# Designing an antibody against a Fis family transcriptional regulator

Target, a bacterial Fis family transcriptional regulator: MEGKKMKKNKHTGSNFHDFLKEEGMIEEVQAMATKKILIMELLEAMEEMQINKSQMAKEMHTSRSVVNNLLDDKNATLKLITLQKAANILGRKLVIKLT

Starting Fv, numbered sequentially along each chain: VH: QVQLQQSDAELVKPGASVKISCKASGYSFQSQMMHWAKQKPEQGLEWIGYIYPGIGIAKYNEKFKGKATLTADKSSSTAYMQLNSLTSEDSAVYFCKRPDQQHWGQGTTLTVSS VL: DIQMTQSPASLSVSVGETVTITCRASENIQNMLAWYQQKQGKSPQLLVYAASKLADGVPSRFSGSGSGTQYSLKINSLQSEDFGSYYCQHFGSYPRTFGGGTRLEIK

Co-folded model of the target and the binder:
């Protein structure tokens, strides 16, 4: 990870704030890593079912833009209900654990 | 109209590296995975891995980790496979293919000879 | 890894005969299997996907069947253009693996 570039300065008053900023960036990196795994799983399932992005949007009753956002790495945000709809169409069970 | 055009046959010496290309046309290159396979006459077909050009992430058959590296250039719609530390065991025909199993490149023959 | 056992390895038959090629998976692959035809010097051509669905443009004399771990490709009334090699490939997990192939030759 890119933690070295994010090393904060040693100012006392701002150290706590800088620490929180670094932790927020760590969380975004971790979330993006998780999203990339989900993208791989979704793409593999779409291949198995021979469903392209347009067919996926149709089956999910949503736009091509929503499917594109699900399958790109521009940001780590996604709606849980959108992911659940995709899993249902692809015959996958969505299981989330905090370990 | 979908077409996968692979680079020409290669004759290389043991220990070298080679980079095989697969240029895609007729579809949105970055929106689909690109698979690679190896074919030797006596061993048949083996799946090497895939790359998803949209985000540049790849998955490998464990047998080919360290041997093959998959990359993609979205601007030229070209997928690449680099093969390192070549031996005679790497002599084969290599194919790229789309996830629909219907569109395959024409194959690139690699000959590793001493 | 899921192993695919394909048989027979080679077969000599005459035009007009019916041929059956089989693939056995070491685990249940839930019909996630394709069949390919390959002519010498050419890339594989898809015949059947999802175990039993014919690809576009494939003659109806080809059919796929099976479930679980046992799958078959059948060619009714063999034509001269059907000679070549045939492969199965599973899509039940990663890595993908192929059957060892069947060479179909003119008797």
């Amino acid at each position: 990870m890119e933690g070295k570039k994010m090393k904060k300065n040693k100012h006392t008053g701002s150290n706590f704030h800088d620490f929180l900023k670094e932790e927020g960036m760590i969380e975004e990196v971790q979330a993006m890593a998780t999203k990339k795994i989900l993208i791989m799983e979704l793409l593999e399932a779409m291949e198995e079912m021979q469903i392209n992005k347009s067919q996926m949007a149709k089956e999910m009753h949503t736009s091509r833009s929503v499917v594109n956002n699900l399958l790109d790495d521009k940001n780590a945000t996604l709606k849980l209900i959108t992911l659940q709809k995709a899993a249902n169409i692809l015959g996958r069970k969505l299981v989330i654990k905090l370990t | 109209q979908v077409q996968l055009q692979q680079s020409d046959a290669e004759l290389v010496k043991p220990g070298a590296s080679v980079k095989i290309s697969c240029k895609a046309s007729g579809y949105s290159f970055q929106s689909q995975m690109m698979h690679w396979a190896k074919q030797k006459p006596e061993q048949g077909l083996e799946w090497i891995g895939y790359i998803y050009p949209g985000i540049g992430i790849a998955k490998y058959n464990e047998k080919f980790k360290g041997k093959a590296t998959l990359t993609a250039d979205k601007s030229s719609s070209t997928a690449y496979m680099q093969l390192n530390s070549l031996t005679s065991e790497d002599s084969a025909v290599y194919f790229c293919k789309r996830p629909d199993q219907q569109h395959w490149g024409q194959g690139t023959t690699l000959t590793v000879s001493s | 890894d899921i192993q695919m056992t394909q048989s027979p390895a080679s077969l000599s038959v005459s035009v007009g005969e019916t041929v059956t090629i089989t693939c056995r998976a070491s685990e249940n692959i839930q019909n996630m299997l394709a069949w390919y035809q390959q002519k010498q010097g050419k890339s594989p051509q898809l015949l059947v996907y999802a175990a039993s669905k014919l690809a576009d443009g494939v003659p109806s004399r080809f059919s796929g069947s099976g479930s679980g771990t046992q799958y078959s490709l059948k060619i009714n009334s063999l034509q001269s253009e059907d000679f070549g090699s045939y492969y199965c490939q599973h899509f039940g997990s990663y890595p993908r693996t192929f059957g060892g192939g069947t060479r179909l030759e003119i008797k």

All structures and outcomes here come from computer predictions, not laboratory measurements.

## The acidic patch

The first step combines heavy D100H and light R96D. Heavy D100 grazes target Q50, while light R96 forms a salt bridge with target E47. The pair is predicted to destabilize the complex severely. No reliable pose emerges, plausibly because the new aspartate repels that glutamate.

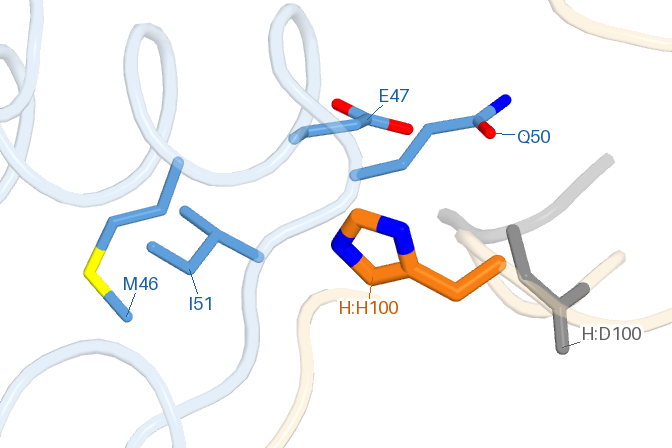
Heavy D100H near target E47 and Q50, with the old side chain gray, the new one orange and target residues blue. Only one of the repeated predictions is pictured each time, with dashes for its possible hydrogen bonds; the discussion ignores those that don't recur across predictions.

Next come light M32R and Y94F. Light M32 packs against target E48; light Y94 lies against target E44 and hydrogen-bonds to E47. The calculation favors the pair, which enters the working design. The phenylalanine loses the hydrogen bond, but the arginine keeps its packing and adds a salt bridge to target E48, the likelier source of the gain.

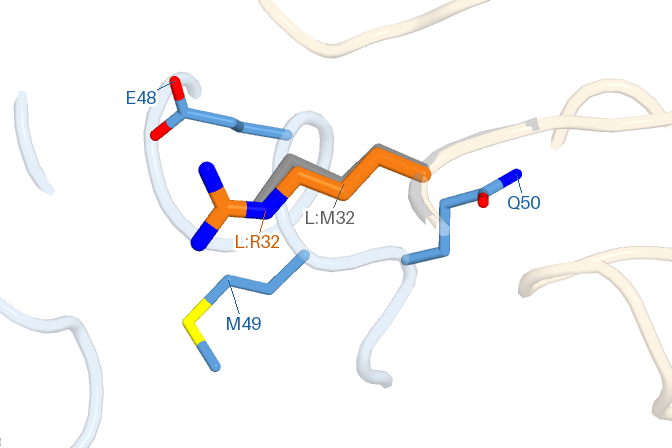
Light M32R beside target E48 and M49.

Heavy Y50F and G54L accompany light R32K. Heavy Y50 hydrogen-bonds to target E44, heavy G54 skims target K36, and light R32 pairs with target E48. Binding is predicted to weaken. The lysine retains the salt bridge and the leucine packs against target K36 and D73, but the phenylalanine cannot hydrogen-bond, which may explain the loss.

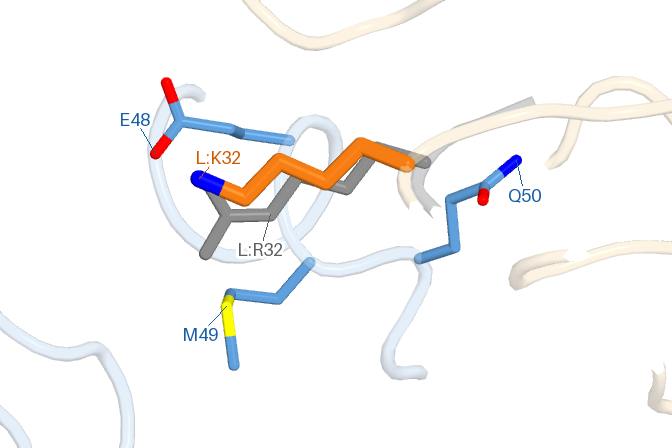
Light R32K beside target E48.

## The hydrophobic patch and its surroundings

Heavy Y52R and light Y49A replace tyrosines resting on target M40 and L43, and on target Q50, respectively. The predicted loss is large, leaving no dependable pose. A charge probably suits the hydrophobic patch poorly, though removing the light-chain ring may also matter.

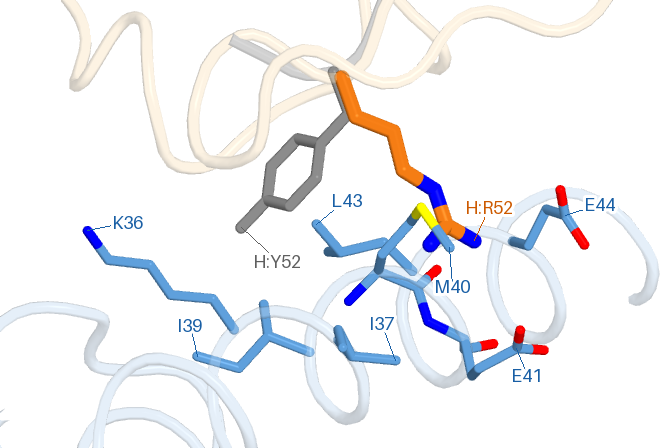
Heavy Y52R near target I39, M40 and L43.

Heavy Q30A removes a glancing contact with target D73 and K74, while light R32F replaces the partner of target E48. Together they are expected to hurt. The alanine makes no lasting contact, and the phenylalanine packs without a salt bridge, suggesting that charge matters at light 32.

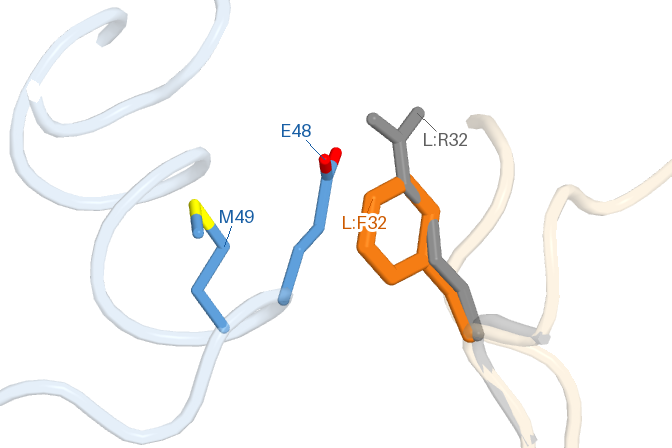
Light R32F beside target E48 and M49.

The next mutations are heavy Q32Y, at a residue brushing target L43, and heavy M33I, at one covering target M40, L43 and E44. The calculation disfavors them. The tyrosine only grazes target R64, and the isoleucine keeps just L43 of the three, perhaps because its branching near the backbone fits poorly.

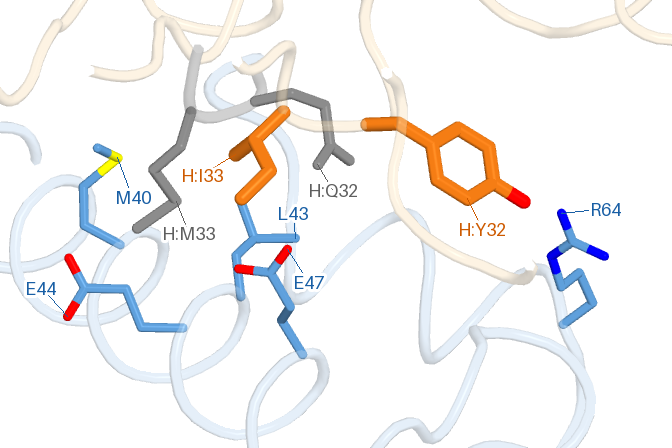
Heavy M33I and Q32Y with target M40, L43, E44 and R64.

Heavy G54Y enlarges the glycine near target K36, and light F91Y adds a hydroxyl to a ring touching target E47, E48 and Q50. Predicted binding is essentially unchanged. Heavy Y54 hydrogen-bonds to target D72, while light Y91 retains only target E48, so the effects may cancel.

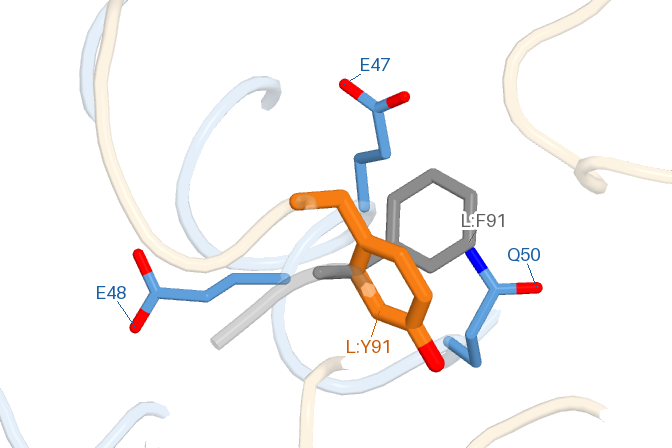
Light F91Y near target E47, E48 and Q50.

## Around target E44 and Q50

Heavy K59D reverses a charge paired with target E44, and light Y49L replaces the ring against target Q50. This step is predicted to weaken binding sharply. The leucine touches target M49 and Q50, but the aspartate loses contact and the pose shifts, breaking the hydrogen bonds from heavy H35 to target E47 and heavy Y50 to target E44. Repulsion between acids is a likely cause.

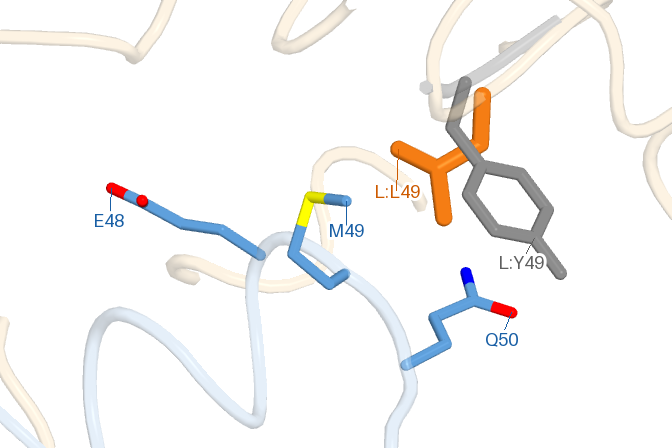
Light Y49L beside target M49 and Q50.

Heavy Y50F, light F91W and light R96P alter a hydrogen bond to target E44, packing across target E47, E48 and Q50, and the salt bridge to target E47, respectively. The combination is strongly disfavored by the calculation. Without a credible pose, lost polar contacts, added bulk and a proline-distorted loop all remain possible explanations.

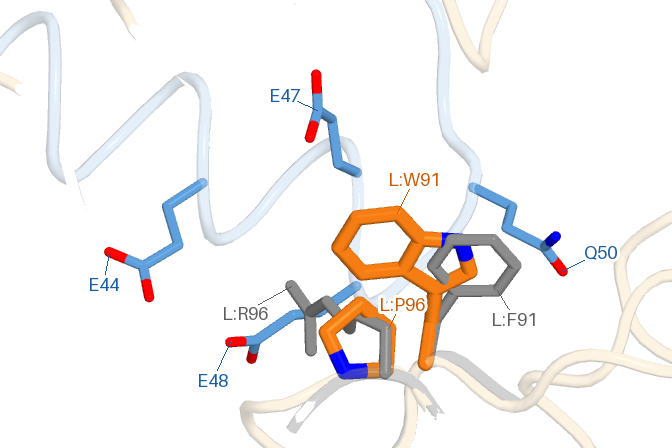
Light F91W and R96P near target E44, E47, E48 and Q50.

Heavy Y52D replaces the ring on target M40 and L43, while light A50I enlarges a residue whose backbone hydrogen-bonds to target Q50. A large predicted loss follows, again without a reliable pose. Both charges tried at heavy 52 accompany such losses, suggesting a need for hydrophobic packing, although neither is tested alone.

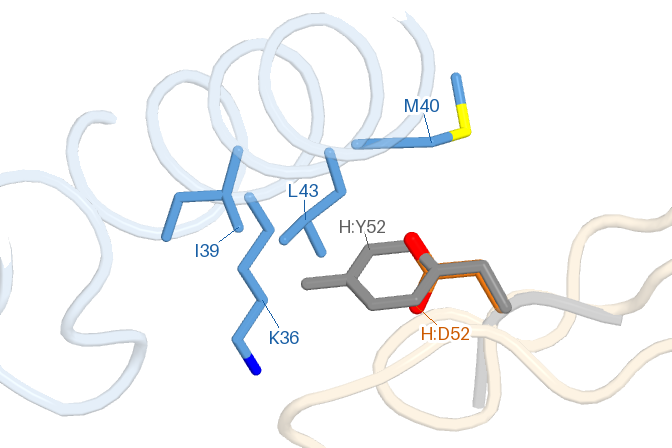
Heavy Y52D near target I39, M40 and L43.

Heavy K97F changes a residue skimming target E47, and light L33W changes one bonded through its backbone to target Q50. The calculation is indifferent. Neither new ring keeps steady contact with the target, so these side chains probably contribute little directly.

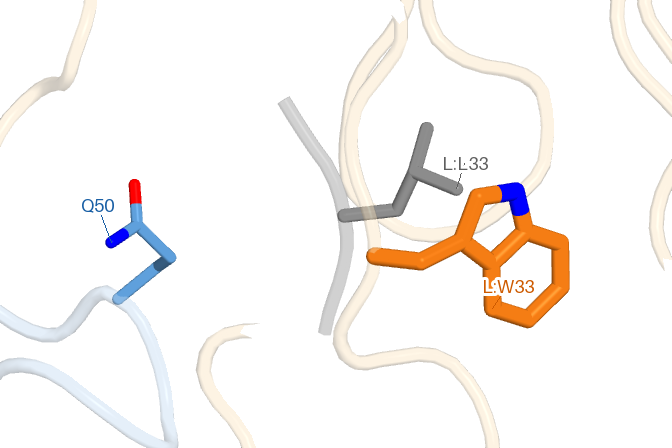
Light L33W near target Q50.

Heavy Q30E acts at the fringe, by target D73 and K74, and heavy Y50W replaces a hydrogen-bond donor to target E44. Predicted stability stays about level. The glutamate makes no steady contact, while the tryptophan preserves the bond and also touches target M40. Its ring NH apparently substitutes for the hydroxyl, as phenylalanine cannot.

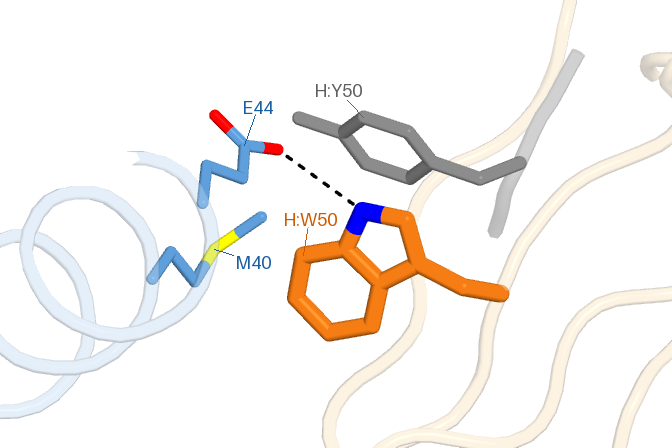
Heavy Y50W beside target M40 and E44.

Heavy K59I and light R32K change the salt-bridge partners of target E44 and E48, respectively. They are predicted to destabilize the complex. The isoleucine loses its bridge and merely brushes target M40; the lysine keeps its bridge but sits near the like charge of light R92. Either could contribute.

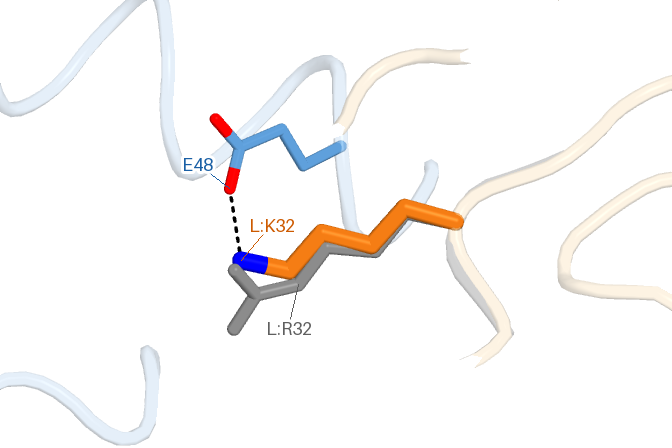
Light R32K facing target E48.

## The heavy-chain loops

Heavy I55A trims a side chain against target K36 and I37, while heavy P99F replaces a proline against target E47. The predicted effect is neutral. The alanine retains only target K36, and the phenylalanine gains no new partner, so the exchange appears to add little packing.

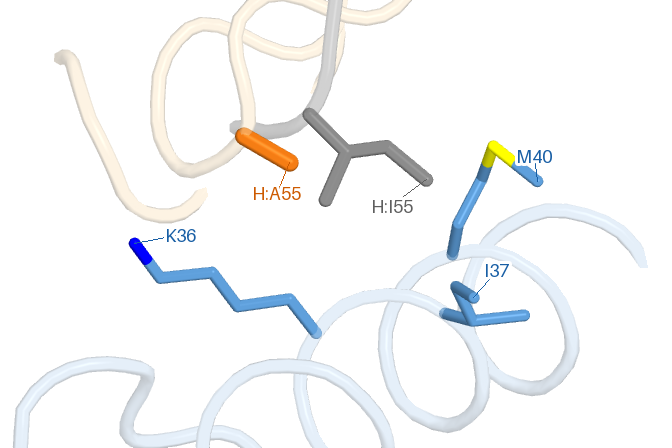
Heavy I55A near target K36, I37 and M40.

Heavy M33L and I55L follow, at residues covering target M40, L43 and E44, and target K36 and I37, respectively. Binding is predicted to strengthen, and both join the working design. Heavy L33 gives up target M40, heavy L55 keeps its partners, and heavy Y52 gains target K36. Better shape matching is plausible, but the contacts do not clearly explain the gain.

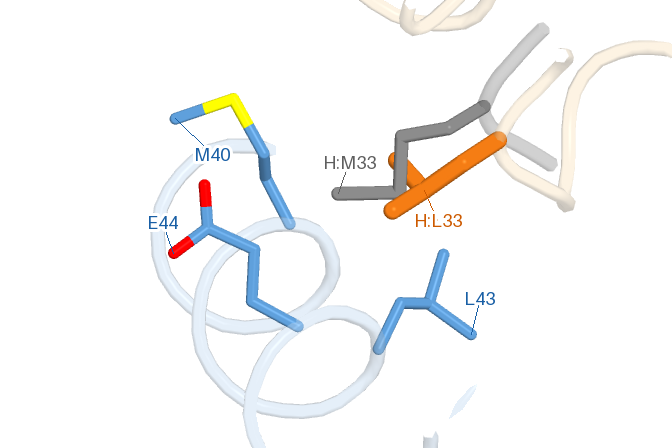
Heavy M33L beside target M40, L43 and E44.

Heavy Q30K, heavy L55F and light L33H alter residues touching target D73, target K36 and I37, and target Q50, respectively. Little changes in predicted binding. The lysine and histidine lose contact, while the phenylalanine spreads across target K36, I39, M40 and D73. Heavy Y52 loses target K36 and I39, so packing may simply be redistributed.

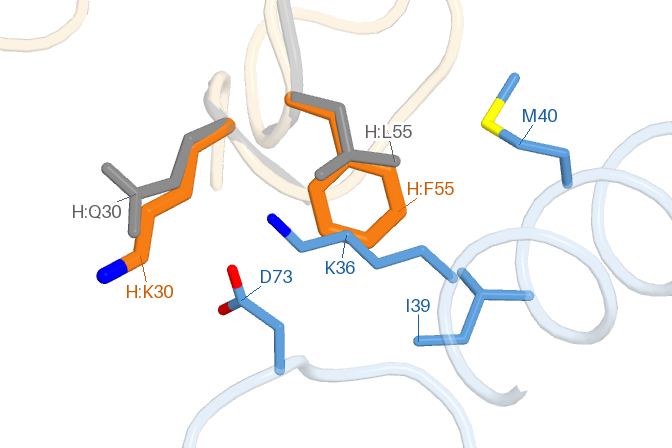
Heavy L55F and Q30K with target K36, I39, M40 and D73.

Heavy P99F, heavy Q101E and light F94Y are tried together. The proline rests on target E47, the glutamine grazes it, and the phenylalanine lies against target E44. The result is a predicted gain, and the working design takes all three. Heavy F99 now spans target E47, Q50 and I51, and heavy D100 hydrogen-bonds to the backbone of target K53. Heavy E101 makes no steady contact, light Y94 still packs against target E44, and light R96 loses its salt bridge. The wider packing may help, but P99F brings no predicted gain alongside I55A, so context probably matters.

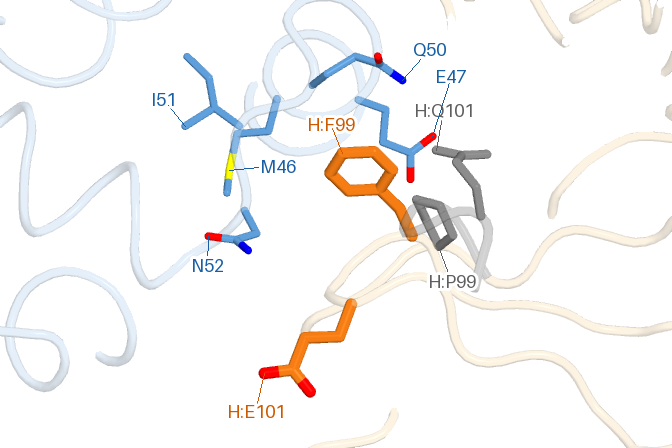
Heavy P99F and Q101E near target E47, Q50 and I51.

Heavy Q102W and light N31F put rings at positions lacking steady target contact. They are expected neither to help nor to hurt, and the working design stands. The tryptophan packs against target Q50 and the phenylalanine brushes it, apparently adding little at this edge.

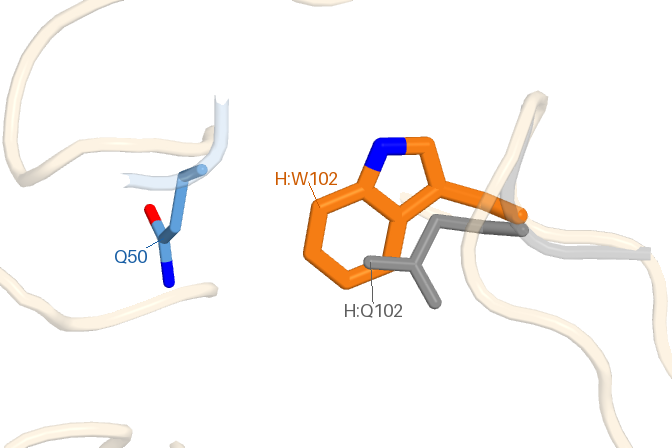
Heavy Q102W beside target Q50.

## The interface as a whole

The best design carries heavy M33L, I55L, P99F and Q101E with light M32R, and is predicted to bind far better than the starting antibody.

Its sequence: VH: QVQLQQSDAELVKPGASVKISCKASGYSFQSQLMHWAKQKPEQGLEWIGYIYPGLGIAKYNEKFKGKATLTADKSSSTAYMQLNSLTSEDSAVYFCKRFDEQHWGQGTTLTVSS VL: DIQMTQSPASLSVSVGETVTITCRASENIQNRLAWYQQKQGKSPQLLVYAASKLADGVPSRFSGSGSGTQYSLKINSLQSEDFGSYYCQHFGSYPRTFGGGTRLEIK

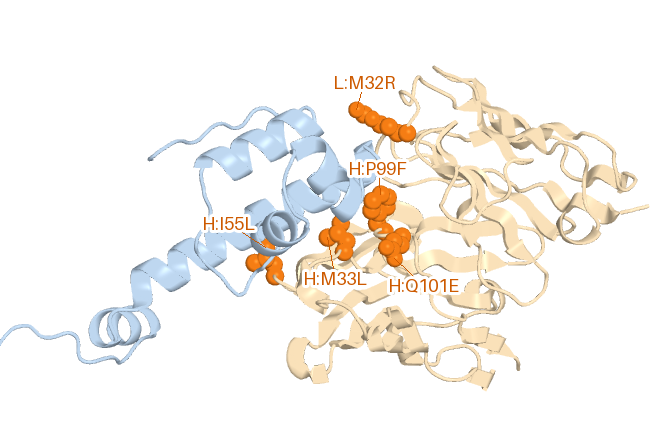
The final complex, with the target pale blue, the antibody pale orange and side chains differing from the start as orange spheres.

Since mutations are always combined, individual preferences remain inferences. The predictions favor positive charges facing the target's glutamates: arginine at light 32 for E48 and lysine at heavy 59 for E44. They also favor a hydrogen-bonding ring, tyrosine or tryptophan, at heavy 50, with heavy H35 retained as a partner for target E47.

Across target K36, I37, I39, M40 and L43, the favored design packs heavy L33, Y52, L55 and I57. Heavy F99 and light F91 supply rings around target E47 and Q50.

The calculations argue against acids at heavy 59 or light 96, proline at light 96, either charge at heavy 52, and possibly losing the ring at light 49. Extra bulk at the margins brings little predicted benefit.